# A nanobody against the helical surface of FliE

Target sequence, the flagellar hook-basal body complex protein FliE from Bacillota: MNITNLKPFSSVLPAGTGEKTEAPATQKQAQAFGDFLKEALHKVNTMQLDAEKMAADFTVGKDVQLHEVIIATEKATLALQLTMQIRNKAIDAYQEIMRMQI

Starting nanobody (VHH) sequence: DVQLVESGGGLVQPGGSLRLSCAASGRTFSRLVMGWFRQAPGKAREFVVAILPGDITLDAVSLEGRFTISRDNAKNTVYLQINSLRPEDTAVYYCASASLKDFFSLVFGEGSGYWGQGTLVTVSS

Structure prediction before any mutation:
Amino acid sequence: MNITNLKPFSSVLPAGTGEKTEAPATQKQAQAFGDFLKEALHKVNTMQLDAEKMAADFTVGKDVQLHEVIIATEKATLALQLTMQIRNKAIDAYQEIMRMQI
Amino acid sequence: DVQLVESGGGLVQPGGSLRLSCAASGRTFSRLVMGWFRQAPGKAREFVVAILPGDITLDAVSLEGRFTISRDNAKNTVYLQINSLRPEDTAVYYCASASLKDFFSLVFGEGSGYWGQGTLVTVSS
């Protein structure tokens, strides 16, 4: 039984479609930050799946200890929280730029 | 290479505040991720706060917003403001830096990055 009840990361964040509009002033810089966020989303998803696998292995008696499950879950949670902070602040910055454009 | 020197640690009372400084030397300071970490006696080093290029700040939610990072690019200095100090905040505090792509490796202590020598904060009455 997985103690984290988080949706798959891809279902929580649309993969870049709703956040990117047609008018970035510096496409290469925007693409680099988008690539960073995309890699962060992949890492979070991998860490969550790994934590879920460890929890399942623990419950069926495989060679996984409870503290290992807790540590993996805490790391996945921290990674998710930091990625959400990055995403939210990037969205806020983008919306402020669009509001200033007349 | 980047060299990092922390200062400002010391003995403080519970409920007090403290400001740590991290002076950086070397390359483009404003393009680096800068972060603060801490290691309490007998515990693993843990992430506290970070500031990314573009002055995006991130914090560990478990620390309840009591830790604030800022930087002064003109002085190549990063600050950690610690408020409402508790005895469990007693630790060696480390400044660290990395490129943006290495951010999560830095957060989880998985290797590369530049680290200071640390400054001790003791919270005791």

The modelled site lay on helices of FliE. It combined nonpolar target residues, including Phe33, Phe36, Met47, Leu78, Leu82 and Ile86, with polar ones such as Lys43, Lys75, Gln85 and Lys89. The nanobody met it through the CDR2 and CDR3 loops and through its framework residues Phe47 and Val61. Numbering runs sequentially along each chain and follows no antibody scheme.

All structures and binding outcomes described here came from computation, not measurement. Each variant carried one mutation and was compared with the working design, meaning the best sequence up to that point.

## The surface around target Ile86 and Phe33

The CDR2 mutation L58V was predicted to stabilize the complex. Binder Leu58 had rested against target Gln85 and Ile86, and the shorter valine kept both while adding Leu82. Elsewhere, binder Leu52 gained contact with target Phe33, binder Ile56 with target Ala90, and binder Phe103 with target Ile86. A more compact side chain may have let both loops settle closer to the helices. This variant became the working design.

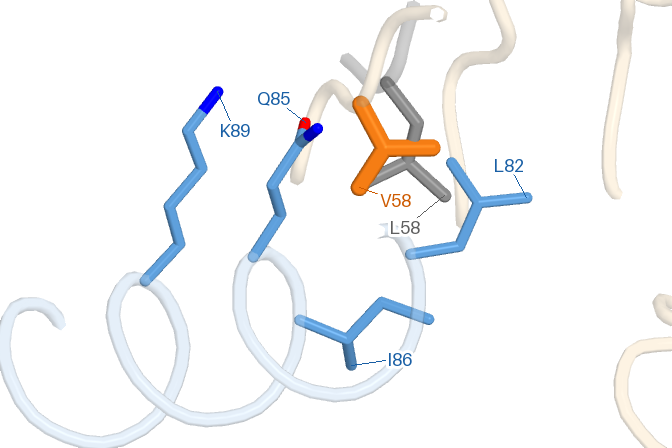
L58V beside target Leu82, Gln85, Ile86 and Lys89, with the old side chain in gray, the new one in orange and target residues in blue. Each close-up shows one of several predicted models, with close polar atoms joined by dashes; the text counts only contacts that most of the models share.

With L100S, in CDR3, predicted binding was weaker. Leucine had lain against target Phe33 and Phe36, whereas serine only grazed Phe36. Neighboring contacts shifted too: binder Leu52 moved from target Phe33 to Phe36, binder Phe103 lost target Ile86, and binder Phe104 lost target Phe36. A small polar group probably covered the aromatic rings poorly, and a new salt bridge from binder Glu110 to target Lys75 did not make up the difference. Leu100 was retained.

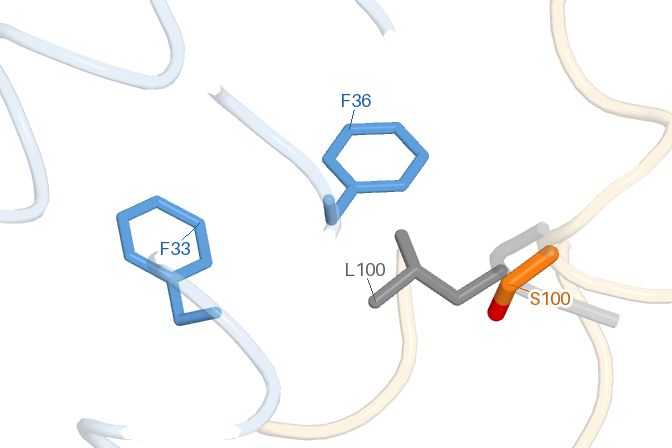
L100S beside target Phe33 and Phe36.

T57S left predicted binding essentially unchanged. Like threonine, serine at this CDR2 position hydrogen-bonded to target Lys89 through both backbone and side chain. The threonine methyl group therefore seemed to contribute little. The working design kept Thr57.

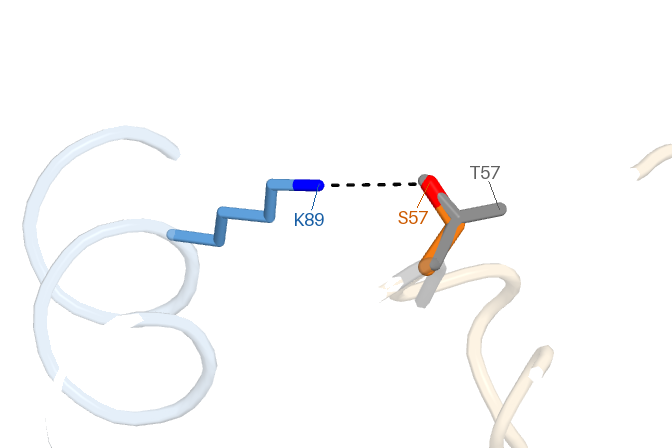
T57S beside target Lys89.

The CDR2 variant L52E was predicted to bind far more weakly and was discarded. Leucine had touched target Phe33 and Ile86, but the glutamate variant could not be placed reliably on the target, so its contacts are unknown. A likely explanation is the cost of stripping water from a carboxylate between two nonpolar side chains.

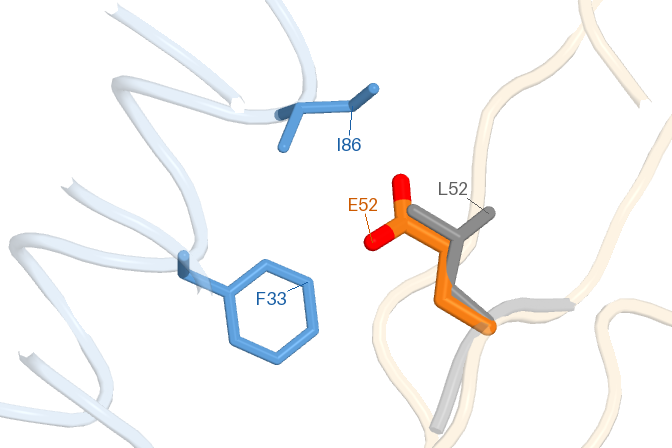
L52E, laid onto the pose of the earlier design, beside target Phe33 and Ile86.

L100Y was predicted to destabilize the complex. Tyrosine still reached target Phe33 and Phe36, yet binder Leu52 again traded Phe33 for Phe36, and binder Phe104 again lost Phe36. Since a smaller and a larger residue both disturbed these neighbors, leucine appeared to have the size and shape that suited the cluster, and it stayed.

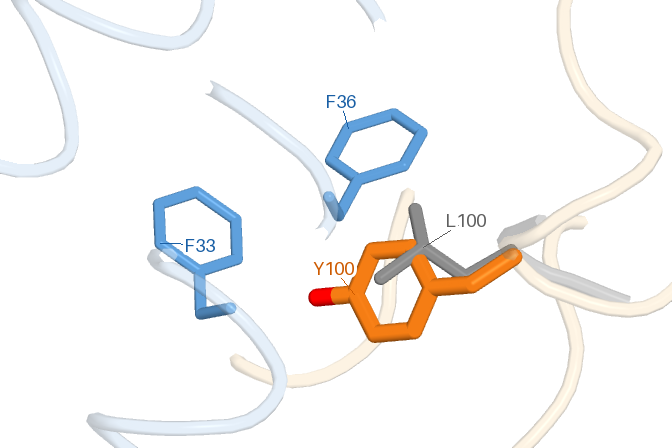
L100Y beside target Phe33 and Phe36.

## The CDR3 contacts near target Leu78 and the CDR2 edge

Predicted binding was about the same after the CDR3 mutation F108L. Phenylalanine had spanned target Met47, Lys75, Leu78 and Ala79. Leucine held only Met47 and Lys75, while binder Phe104 picked up target Thr83. An aromatic ring was apparently not essential here, but with no clear gain the working design kept Phe108.

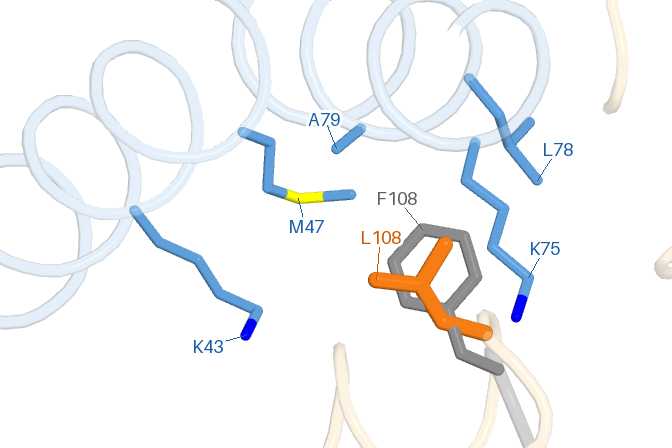
F108L beside target Lys43, Met47, Lys75, Leu78 and Ala79.

V58I reduced predicted binding and was set aside. Isoleucine touched the same target residues as valine, namely Leu82, Gln85 and Ile86, so the contacts alone did not explain the result. Isoleucine and the original leucine are both one carbon larger than valine, which suggested that space was limited.

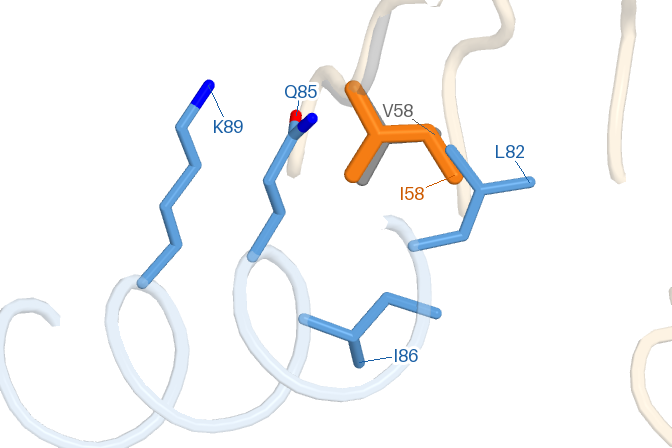
V58I beside target Leu82, Gln85, Ile86 and Lys89.

The CDR2 mutation P53L made no clear difference to predicted binding. Proline and leucine each lay against target Phe33, and either nonpolar side chain seemed adequate. A salt bridge appeared between binder Glu110 and target Lys43 without evident benefit. Pro53 remained.

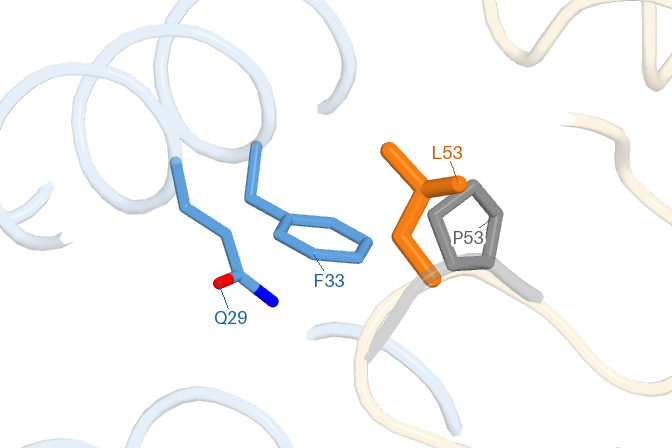
P53L beside target Gln29 and Phe33.

For F108W, the prediction was weaker binding. Tryptophan kept target Met47, Lys75 and Ala79, lost Leu78 and reached Lys43, which binder Phe104 no longer touched. The larger ring system may have encroached on its neighbor's space. The mutation was not carried forward.

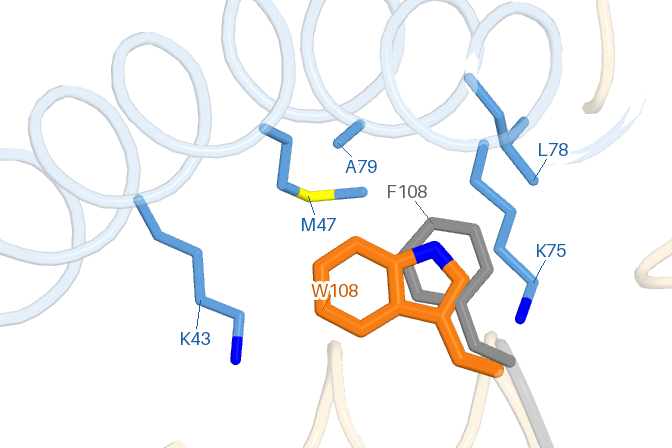
F108W beside target Lys43, Met47, Lys75, Leu78 and Ala79.

V107F, also in CDR3, was predicted to destabilize the complex severely. Both valine and phenylalanine contacted target Leu78 and Leu82, and the losses lay elsewhere. Binder Ile56 separated from target Ala90, binder Val61 from target Gln81, and binder Phe104 from target Leu82. Changes this widespread suggested that the bulky ring wedged the two surfaces apart. Val107 was kept.

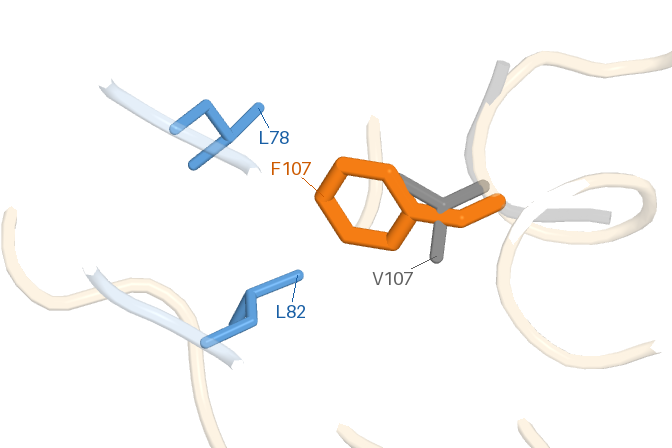
V107F beside target Leu78 and Leu82.

The F108Y variant was predicted to bind more weakly. Tyrosine stayed against target Met47 and Lys75 and hydrogen-bonded to the target backbone at Lys75 and Ala79, but it lost the nonpolar contacts with Leu78 and Ala79. Leucine had given up those same contacts at no clear cost, so the added hydroxyl was the likelier problem. Its new bonds may not have repaid the removal of its surrounding water. The variant was dropped.

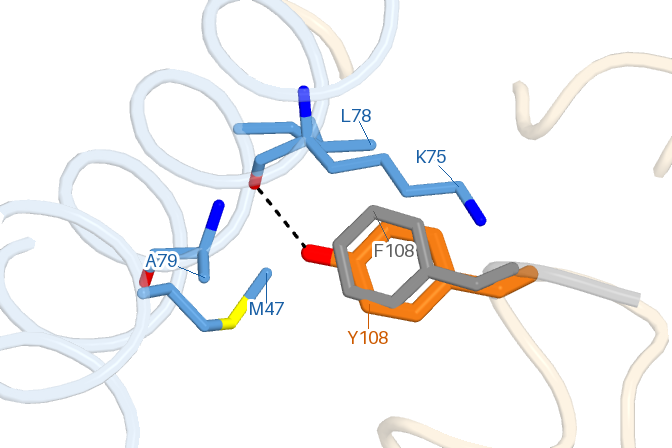
F108Y beside target Met47, Lys75, Leu78 and Ala79.

With G54L, in CDR2, predicted binding held roughly steady. Glycine had only brushed target Gln29, while leucine lay against both Gln29 and Phe33. The added contact may have been too peripheral to matter, or offset by the loss of glycine's backbone freedom. Gly54 stayed in the working design.

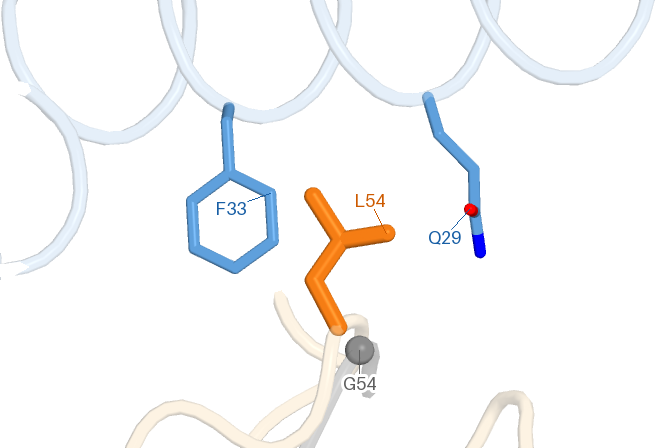
G54L beside target Gln29 and Phe33.

F108I lowered predicted binding and was not adopted. Like leucine, isoleucine kept target Met47 and Lys75, lost Leu78 and Ala79, and was accompanied by contact between binder Phe104 and target Thr83. It also made a backbone hydrogen bond to target Lys75. In this variant, however, binder Leu52 lost target Phe33 and binder Ile56 lost target Ala90. Branching next to the backbone may have shifted the binder enough to loosen CDR2.

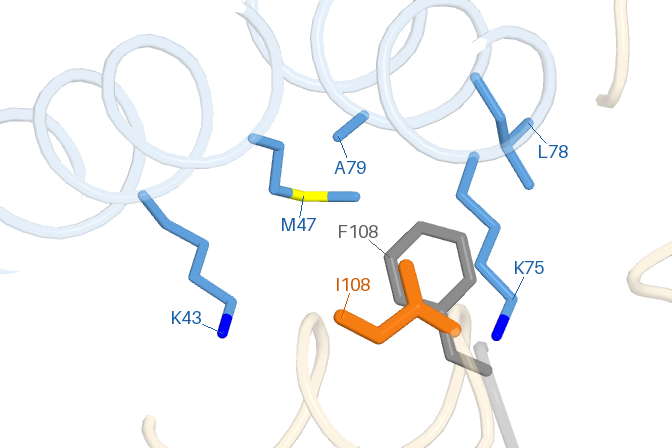
F108I beside target Lys43, Met47, Lys75, Leu78 and Ala79.

V58T left the predicted stability of the complex much as it was. Threonine kept target Leu82 and Gln85, lost Ile86 and formed a hydrogen bond with Gln85. Threonine and valine are nearly the same shape, so size seemed to matter more than polarity at this position. Val58 was retained.

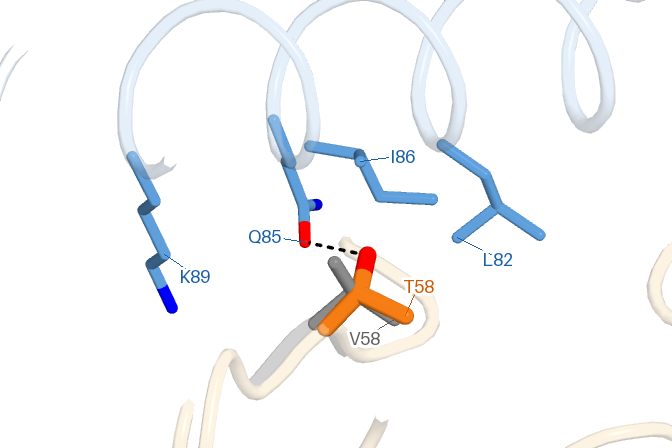
V58T beside target Leu82, Gln85, Ile86 and Lys89.

## The target helix from Gln29 to Lys43

The CDR3 mutation F104L improved predicted binding. Phenylalanine had reached target Phe36, Ala40, Lys43, Ala79 and Leu82, while leucine kept only Phe36, Ala40 and Lys43. Binder Leu100 gained target Ala32, and binder Glu110 formed a salt bridge with target Lys43. That bridge had also appeared with P53L without benefit, so it was unlikely to be the whole explanation. The smaller residue may instead have allowed CDR3 to sit more comfortably along this helix. The variant became the working design.

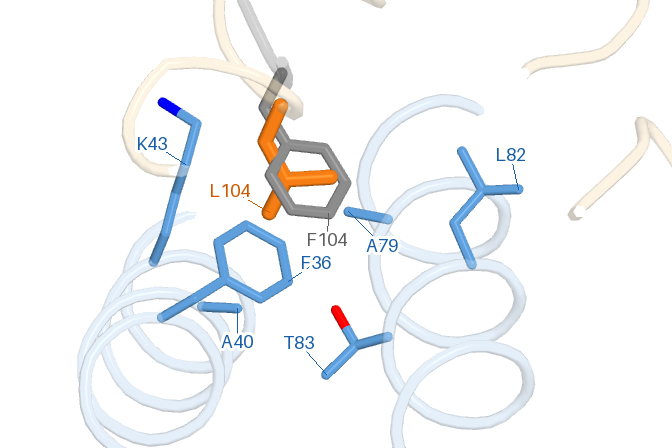
F104L beside target Phe36, Ala40, Lys43, Ala79, Leu82 and Thr83.

When G54L was made in this new background, predicted binding was again essentially unchanged. The slight contact of glycine with target Gln29 gave way to contact between leucine and target Phe33. Extra nonpolar surface at this edge seemed to offer little in either background, and Gly54 remained.

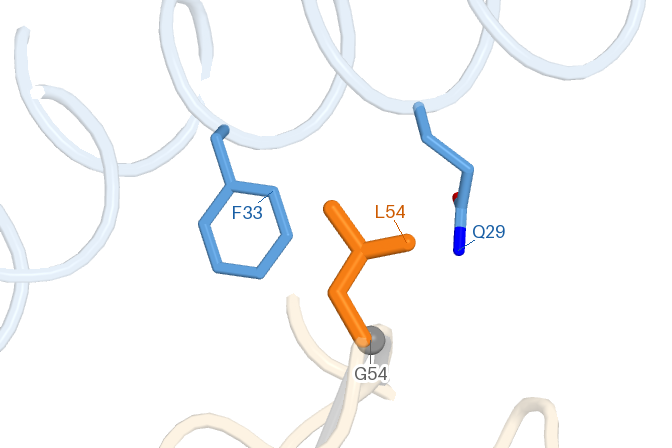
G54L beside target Gln29 and Phe33.

## The interface as a whole

The best design carried L58V and F104L. It was predicted to bind far more tightly than the starting nanobody, although confidence in its modelled interface was only moderate.

Final nanobody sequence: DVQLVESGGGLVQPGGSLRLSCAASGRTFSRLVMGWFRQAPGKAREFVVAILPGDITVDAVSLEGRFTISRDNAKNTVYLQINSLRPEDTAVYYCASASLKDFLSLVFGEGSGYWGQGTLVTVSS

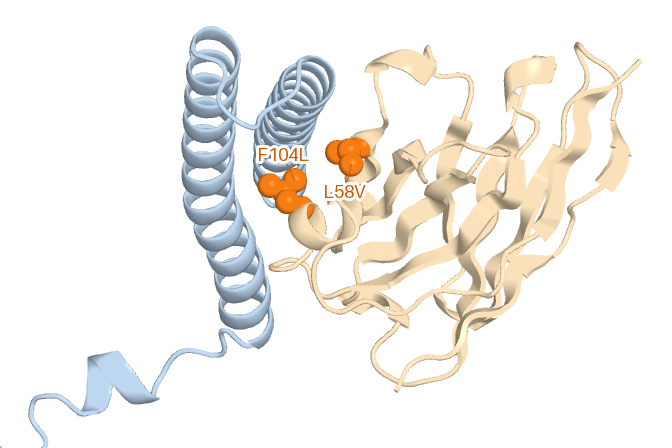
The whole final complex, with the target in pale blue, the binder in pale orange and the side chains that differ from the start as orange spheres.

The predictions favored nonpolar side chains of closely matched size across the center of the site. Binder Leu52 covered target Phe33 and Ile86, and binder Leu100 covered target Ala32, Phe33 and Phe36. Binder Phe103, which was never varied, linked target Phe36, Leu82 and Ile86. Near target Leu82, compact residues were preferred: valine or threonine at binder position 58, and valine at 107. Leucine was favored over phenylalanine at binder position 104, while either served at 108, against target Met47 and Lys75.

Polar contacts bordered this core. The backbones of binder Thr57 and Asp59 hydrogen-bonded to target Lys89 and Gln85, respectively, and binder Glu110 paired with target Lys43. Binder positions 53, 54 and 57 accepted the substitutions tried without predicted gain.

The predictions argued most strongly against glutamate at binder position 52 and a bulky ring at 107. They also disfavored serine or tyrosine at 100, leucine or isoleucine at 58, and tryptophan, tyrosine or isoleucine at 108. On this surface, they favored side chains that left room for their neighbors to reach the helices over those that simply added bulk or hydrogen bonds.